Shaping a nanobody against a replication initiation protein

How can one binder suit a surface that mixes oily side chains, acidic groups and exposed backbone? Nonpolar groups favor burial, while polar groups that give up water need new partners. That is the problem posed by this site on a replication initiation protein from Betaproteobacteria.

Target sequence: KSSSGWYKTTVEEFAREMEVPDSYLNNFKNLRIRVIEPAIKELVEKDGWKIEFIPEKEGRKVARLHFKFERA

Starting nanobody: EVQLVESGGGLVQPGGSLRLSCAASGYTSSIILTGWYRQAPGKGREFVAAIFRSGSTFYADSVKGRFTISRDNSKNTVYLQMNSLRAEDTAVYYCAALVFRGRIPIYWGQGTQVTVSS

A model of the two together, with the target as the first chain:
Amino acid sequence: KSSSGWYKTTVEEFAREMEVPDSYLNNFKNLRIRVIEPAIKELVEKDGWKIEFIPEKEGRKVARLHFKFERA
Amino acid sequence: EVQLVESGGGLVQPGGSLRLSCAASGYTSSIILTGWYRQAPGKGREFVAAIFRSGSTFYADSVKGRFTISRDNSKNTVYLQMNSLRAEDTAVYYCAALVFRGRIPIYWGQGTQVTVSS
Repeated sequence: KSSSGWYKTTVEEFAREMEVPDSYLNNFKNLRIRVIEPAIKELVEKDGWKIEFIPEKEGRKVARLHFKFERA
Repeated sequence: EVQLVESGGGLVQPGGSLRLSCAASGYTSSIILTGWYRQAPGKGREFVAAIFRSGSTFYADSVKGRFTISRDNSKNTVYLQMNSLRAEDTAVYYCAALVFRGRIPIYWGQGTQVTVSS
């Protein structure tokens, strides 16, 4: 949809930018629950963005994150 | 830490044009999007336009066709070209940057005044 913004990054780059412990790289559920979802909630509450994220896998591991931004 | 400095505001007649600049410094490689917001006296802050790292842009309906947001990565600067200005565009214009670093913070500039008056 032409009105959507997006941001795509590798899990490794995202973890570096978010300064998360390396142990979260080995457990995507912890990364999602402890880092990604709280960050999305804050952005939605503070600035009115609607944010959806879509993990992309290579084999069994989540390798990349795709964030889709919409205005509410 | 990111710092944002707006410039380019001023007094202009209806129908005129201005170009606002938002110069970013510090940890700019983490900026996901840069946006412009505005606040008229006695009113809440209103979204104007945004540009994403990907190049995608968003505009509020009230400015579509009149305002254009753009970016010069060599200068770490985002621009808002404002054409066909109207009295209702009078406001303090703020740029803001969304940064994925630590917690996800939004950094704000100090604002630049735009006054559209005959």

The structures here are models, so every effect on binding is a prediction rather than a measurement. Numbering runs sequentially along each chain, with no antibody scheme. Mutations are always in the nanobody, and each candidate is compared with the parent sequence, the best design so far. The starting nanobody has no reliable modeled placement on the target.

Q: What does Phe58→Val do in CDR2, the second binding loop?

A: This candidate is predicted to bind far better and becomes the parent sequence. The nanobody now settles into a definite position, with Val58 against the target's Ser3, Ser4 and Trp49. A compact, branched side chain probably fits between the target's N-terminal segment and that tryptophan more easily than a ring does.

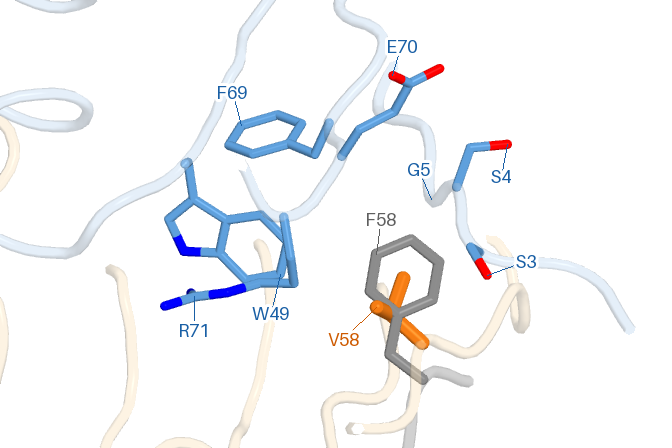
Phe58→Val near the target's Ser3, Ser4 and Trp49, with the old side chain gray, the new one orange and target residues blue. Here and below, any dashes link polar atoms that lie close in one sampled model; a bond that most other predictions lack is treated as absent in the text.

Q: How does Arg53→Ser/Tyr59→Trp/Gly102→Lys fare?

A: It is predicted to bind better, and all three mutations carry forward. In CDR2, Trp59 rests on the target's Ser3 and makes a backbone hydrogen bond there, where tyrosine had no lasting contact. Ser53 gives up most of arginine's contact with the target's Tyr7. In CDR3, Lys102 loses glycine's backbone hydrogen bond to the target's Glu17 and only grazes Glu17, Met18 and Glu19. The new hold on Ser3 may outweigh these losses, but no mutation is tested alone.

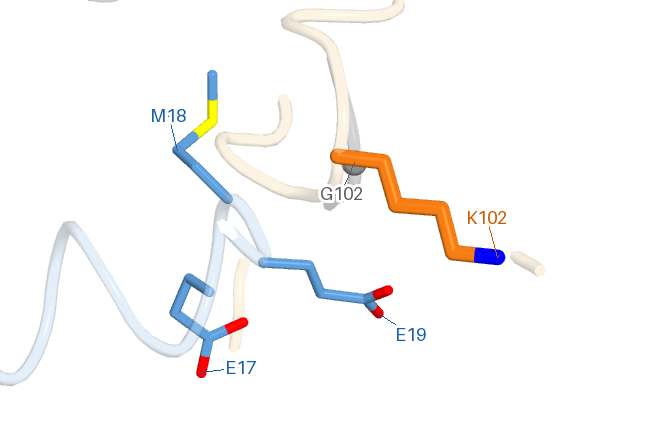
Gly102→Lys beside the target's Glu17, Met18 and Glu19.

Q: What follows from Ser56→Val/Thr57→Gln/Val58→Gln in CDR2?

A: The candidate is predicted to bind worse and is set aside. Val56 lacks the hydroxyl that let serine bond to the backbone of the target's Trp6. Gln57, like threonine, makes only light contact. Gln58 keeps the target's Trp49 and bonds to the backbone of Ser3 and Phe69, but loses Ser4 and Arg71. Binder Ile104 also leaves the target's Met18 and Ala39. New polar contacts, including a salt bridge from Lys102 to target Glu19, apparently do not compensate.

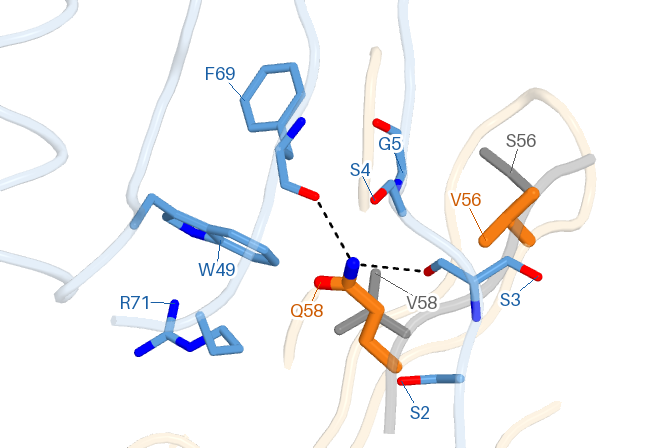
Val58→Gln and Ser56→Val among the target's Ser3, Gly5, Trp49 and Phe69.

Q: What about Thr57→Ser/Lys102→Ile?

A: Far worse binding is predicted, so the parent sequence stays. The model can no longer place the nanobody reliably. Both original residues only brushed the target, Thr57 at Ser3 and Ser4, and Lys102 around Glu19. Removing a positive charge near glutamates could matter, but such light contacts do not explain so large a drop.

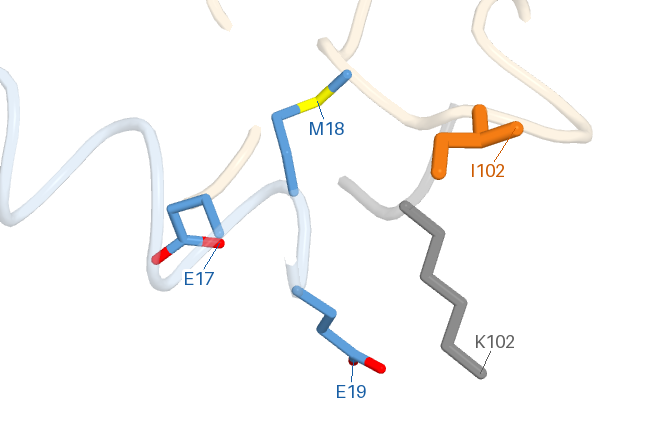
Lys102→Ile near the target's Glu17, Met18 and Glu19, with the variant laid onto the earlier design's pose.

Q: Does Arg103→Lys in CDR3 make a difference?

A: It is predicted to bind about the same and is not kept. Arginine has no consistent partner, and lysine just skims the target's Glu42. The swap preserves the charge at a position that seems little involved.

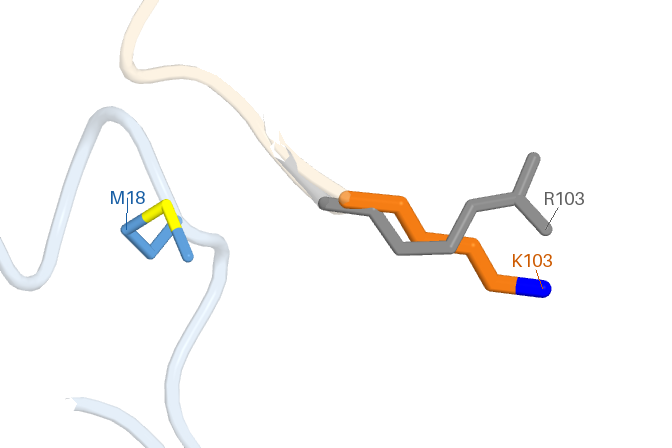
Arg103→Lys with the target's Met18.

Q: What happens with Val58→His?

A: This candidate is predicted to bind far worse, and valine stays. Histidine still meets the target's Trp49 and Arg71, but trades close packing on Ser3 and Ser4 for a hydrogen bond to the Ser3 backbone. Binder Ser56 loses the target's Gly5, while Arg101 gains a salt bridge to target Glu19. As with phenylalanine, a ring seems to fit poorly here.

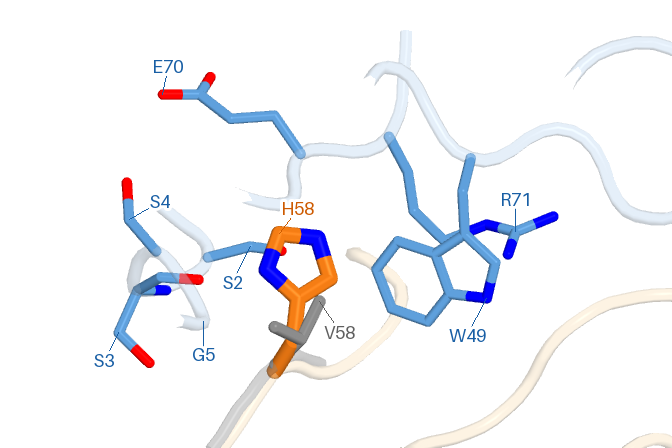
Val58→His among the target's Ser3, Ser4, Trp49 and Arg71.

Q: Where does Phe52→Ala/Arg103→His/Ile104→Lys lead?

A: It is predicted to bind far worse and is dropped. No dependable placement remains. In the parent sequence, Phe52 of CDR2 covers the target's Gly5, Trp49 and Phe69, and Ile104 of CDR3 lies against Met18, Ala39 and Leu43, while Arg103 has no regular partner. Losing an aromatic ring and putting charge on an oily patch are both plausible causes, which this candidate cannot separate.

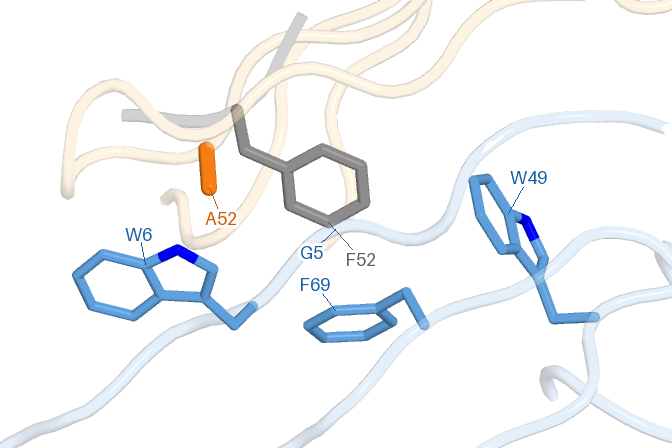
Phe52→Ala facing the target's Gly5, Trp6, Trp49 and Phe69.

Q: What is the effect of Ile106→Val in CDR3?

A: Predicted binding is essentially unchanged, and the parent sequence stands. The shorter side chain loses isoleucine's contact with the target's Asp47. A hydrocarbon resting on an acidic residue probably contributes little.

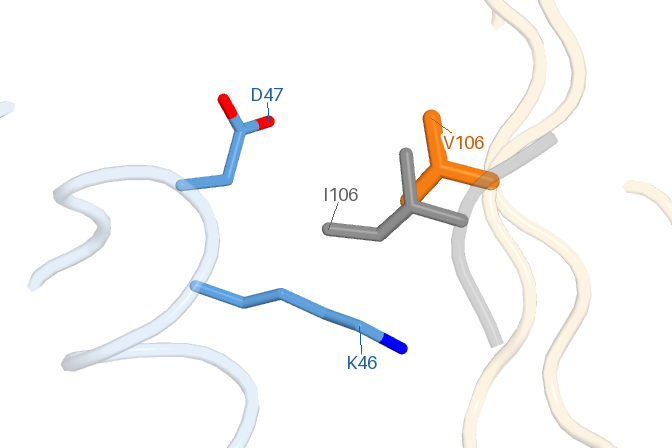
Ile106→Val near the target's Lys46 and Asp47.

Q: How does Ile31→Thr/Leu33→Phe/Ser54→Asp compare?

A: This candidate is predicted to bind better and takes over as the parent sequence. In CDR1, Thr31 lightly meets the target's Tyr7, where isoleucine had no stable contact, and Phe33 keeps leucine's contact with Trp49 but loses Phe69. In CDR2, Asp54 stays against the target's Trp6 without serine's hydrogen bond to its backbone. The benefit may lie nearby: binder Ser29 now hydrogen-bonds to the target's Tyr7 and Glu13, and Ser30 reaches Glu17. CDR1 seems to sit better, though no single mutation can be credited.

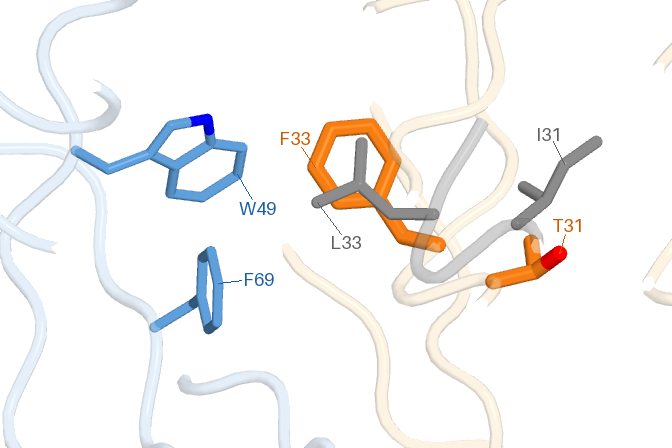
Leu33→Phe and Ile31→Thr with the target's Trp49 and Phe69.

Q: And Pro105→Ser/Ile106→Thr in CDR3?

A: Better binding is predicted, and both mutations are kept. Neither new residue holds the target; proline did not either, and isoleucine only grazed Asp47. Elsewhere, binder Phe100 gains the target's Met18, and Thr57 pairs backbone to backbone with Ser3, while some polar links to Tyr7, Glu17 and Glu19 disappear. The effect looks indirect, perhaps because removing proline lets the loop adjust.

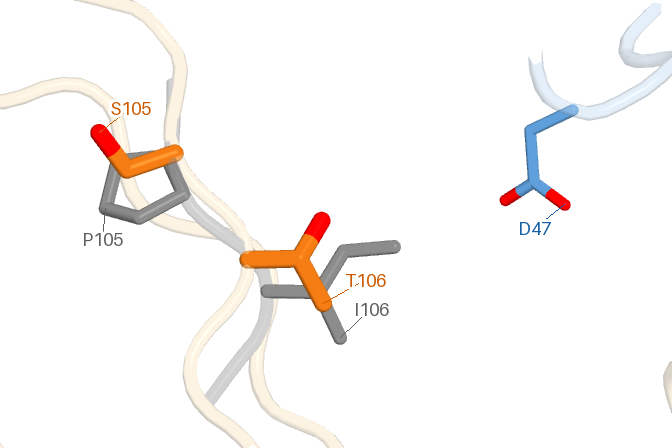
Ile106→Thr and Pro105→Ser near the target's Asp47.

Q: What does Val99→Thr bring to CDR3?

A: It is predicted to bind much as before and is not adopted. These similarly shaped side chains both lack a persistent target contact. Binder Ser29 regains its backbone hydrogen bond to the target's Tyr7, without evident benefit.

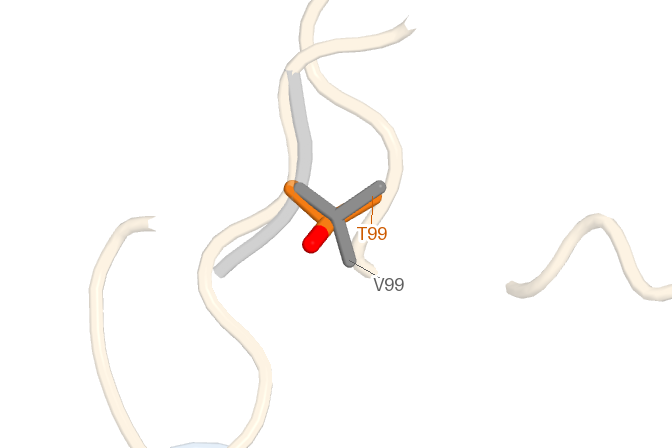
Val99→Thr, with no target residue close enough to be drawn.

Q: How does Thr57→Asn/Val58→Met/Lys102→Ile turn out?

A: The candidate is predicted to bind worse, leaving the parent sequence in place. Met58 keeps valine's partners and adds the target's Gly5, Phe69 and Glu70. Asn57 still bonds to target Ser3, though no longer backbone to backbone, and binder Trp59 loses Ser2. Ile102 retains the backbone bond to target Glu17 and the contact with Glu19 that lysine makes in this parent sequence. Touching more residues need not help; the longer methionine may disturb CDR2, or the lost charge may matter.

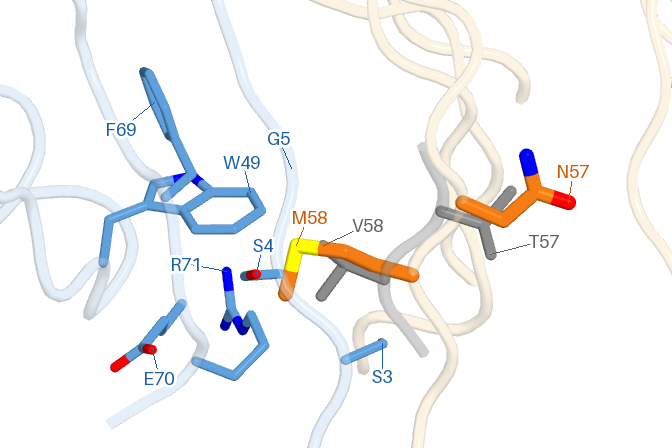
Val58→Met and Thr57→Asn beside the target's Ser3, Ser4, Trp49 and Arg71.

Q: What comes of Ile104→Arg?

A: It is predicted to bind about equally well, and isoleucine is retained. Arginine abandons the target's Ala39 and Leu43, and binder Thr57, Trp59 and Phe100 also lose contacts. Meanwhile, Ser29 and Ser30 gain contacts with the target's Tyr7, Glu13 and Glu17, perhaps balancing the loss. This tolerance of charge makes Phe52→Ala the likelier cause of the earlier collapse involving Ile104→Lys.

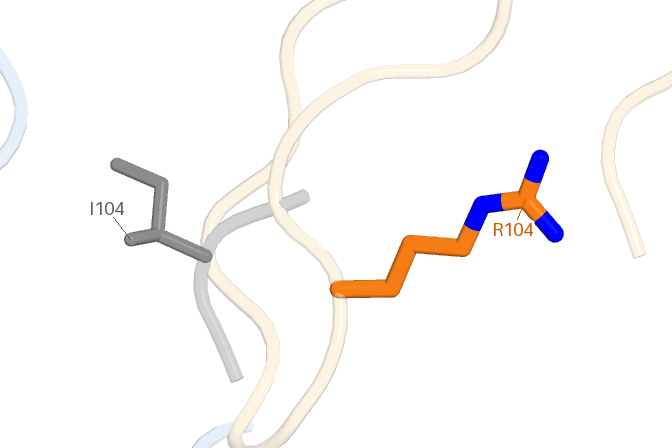
Ile104→Arg, with the old binder laid onto the new pose and no target residue close enough to be drawn.

Q: What does Arg103→Lys do in this parent sequence?

A: Again, predicted binding hardly moves, and arginine stays. Either side chain only brushes the target's Met18, so the two seem interchangeable.

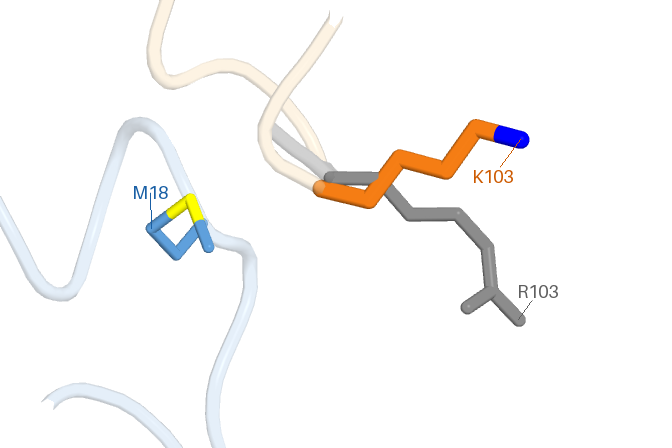
Arg103→Lys next to the target's Met18.

Q: What results from Phe33→Ile/Lys102→Trp/Arg103→Phe?

A: This candidate is predicted to bind far worse and is discarded. Ile33 keeps the target's Trp49 and adds Phe69, but binder Ile32 loses Phe69 and Ser29 loses its bond to Glu13. Trp102 stays against the target's Glu19 without the backbone bond to Glu17, and Phe103, like arginine, just skims Met18. Replacing positive charges with bulky rings probably suits this acidic stretch poorly, although the CDR1 mutation may share the blame.

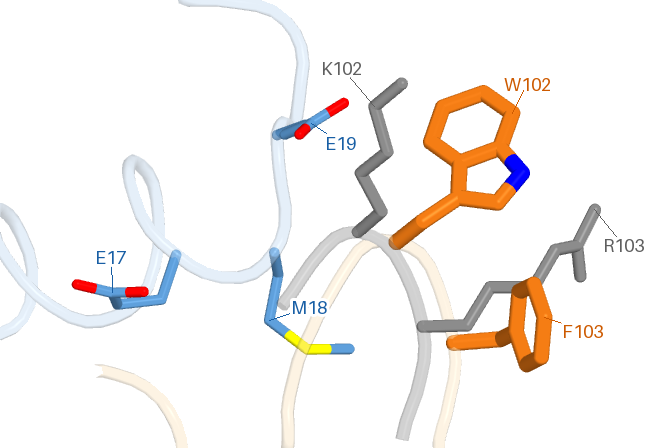
Lys102→Trp and Arg103→Phe beside the target's Glu17, Met18 and Glu19.

Q: What is the outcome of Phe52→Arg/Val58→Gln/Lys102→Asn?

A: It is predicted to bind far worse, so the parent sequence remains. The model finds no trustworthy placement. Phe52 and Val58 had flanked the target's Trp49, and Lys102 had engaged Glu17 and Glu19. Putting polar groups against the aromatic patch is a likely cause, though all three mutations could contribute.

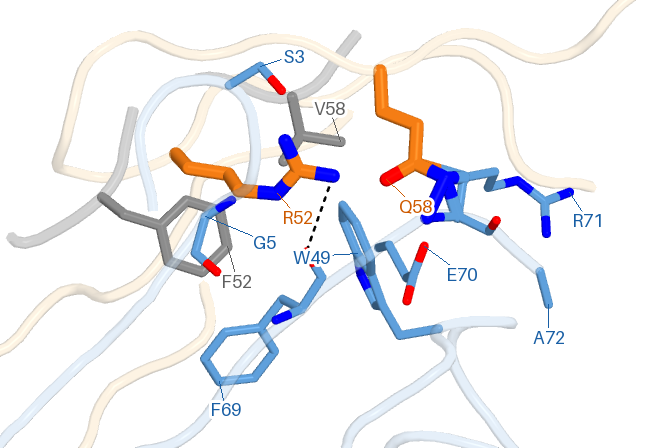
Val58→Gln and Phe52→Arg near the target's Gly5, Trp49, Phe69 and Arg71.

Q: Does Ser53→Thr in CDR2 change anything?

A: The candidate is predicted to bind about the same and is not carried forward. Serine grazes the target's Trp6 and Tyr7, threonine only Trp6, and neighboring Asp54 loses its Trp6 contact. These edge contacts appear to matter little.

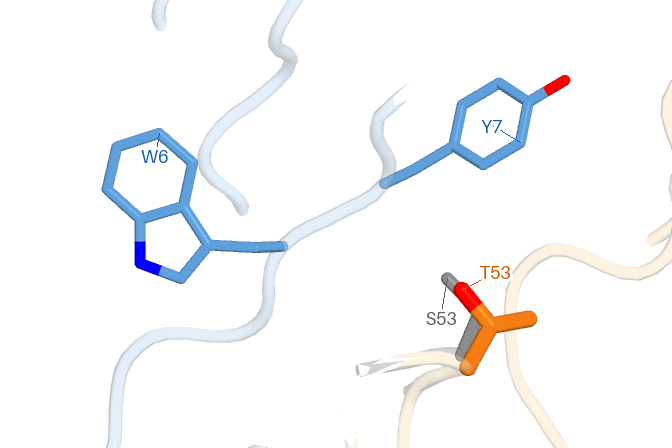
Ser53→Thr beside the target's Trp6 and Tyr7.

The best design is the parent sequence established by Pro105→Ser/Ile106→Thr. It has a confidently modeled interface and is predicted to bind far better than the start.

Final nanobody: EVQLVESGGGLVQPGGSLRLSCAASGYTSSTIFTGWYRQAPGKGREFVAAIFSDGSTVWADSVKGRFTISRDNSKNTVYLQMNSLRAEDTAVYYCAALVFRKRISTYWGQGTQVTVSS

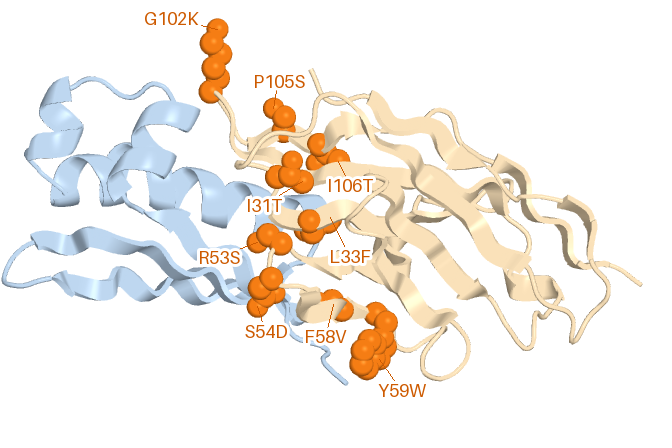
The final complex, with the target pale blue, the binder pale orange and side chains that differ from the start as orange spheres.

The predictions favor nonpolar cover for the target's Trp49 and Phe69, supplied by binder Ile32, Phe33, Phe47, Phe52, Val58 and Leu98. The clearest preference is for compact valine at 58, where rings fare far worse and longer side chains appear only in poorer candidates. An aromatic at 52 also seems important, though it is never changed alone. Binder Phe100 covers the target's Tyr7, Phe14, Met18 and Phe67.

Around this core, the models favor polar partners. Binder Ser56 and Thr57 bond to the target's backbone at Trp6 and Ser3, with Trp59 alongside. Ser29 meets target Glu13, Tyr37 meets Asp47, and positively charged Arg101 and Lys102 lie by Glu17 and Glu19. Every candidate replacing Lys102 is predicted to bind worse, always in company with other mutations. Positions 53, 99, 103 and 106 accept conservative swaps, and 104 even tolerates arginine. The predictions argue against crowding position 58, removing the ring at 52, or stripping positive charge from beside the target's glutamates.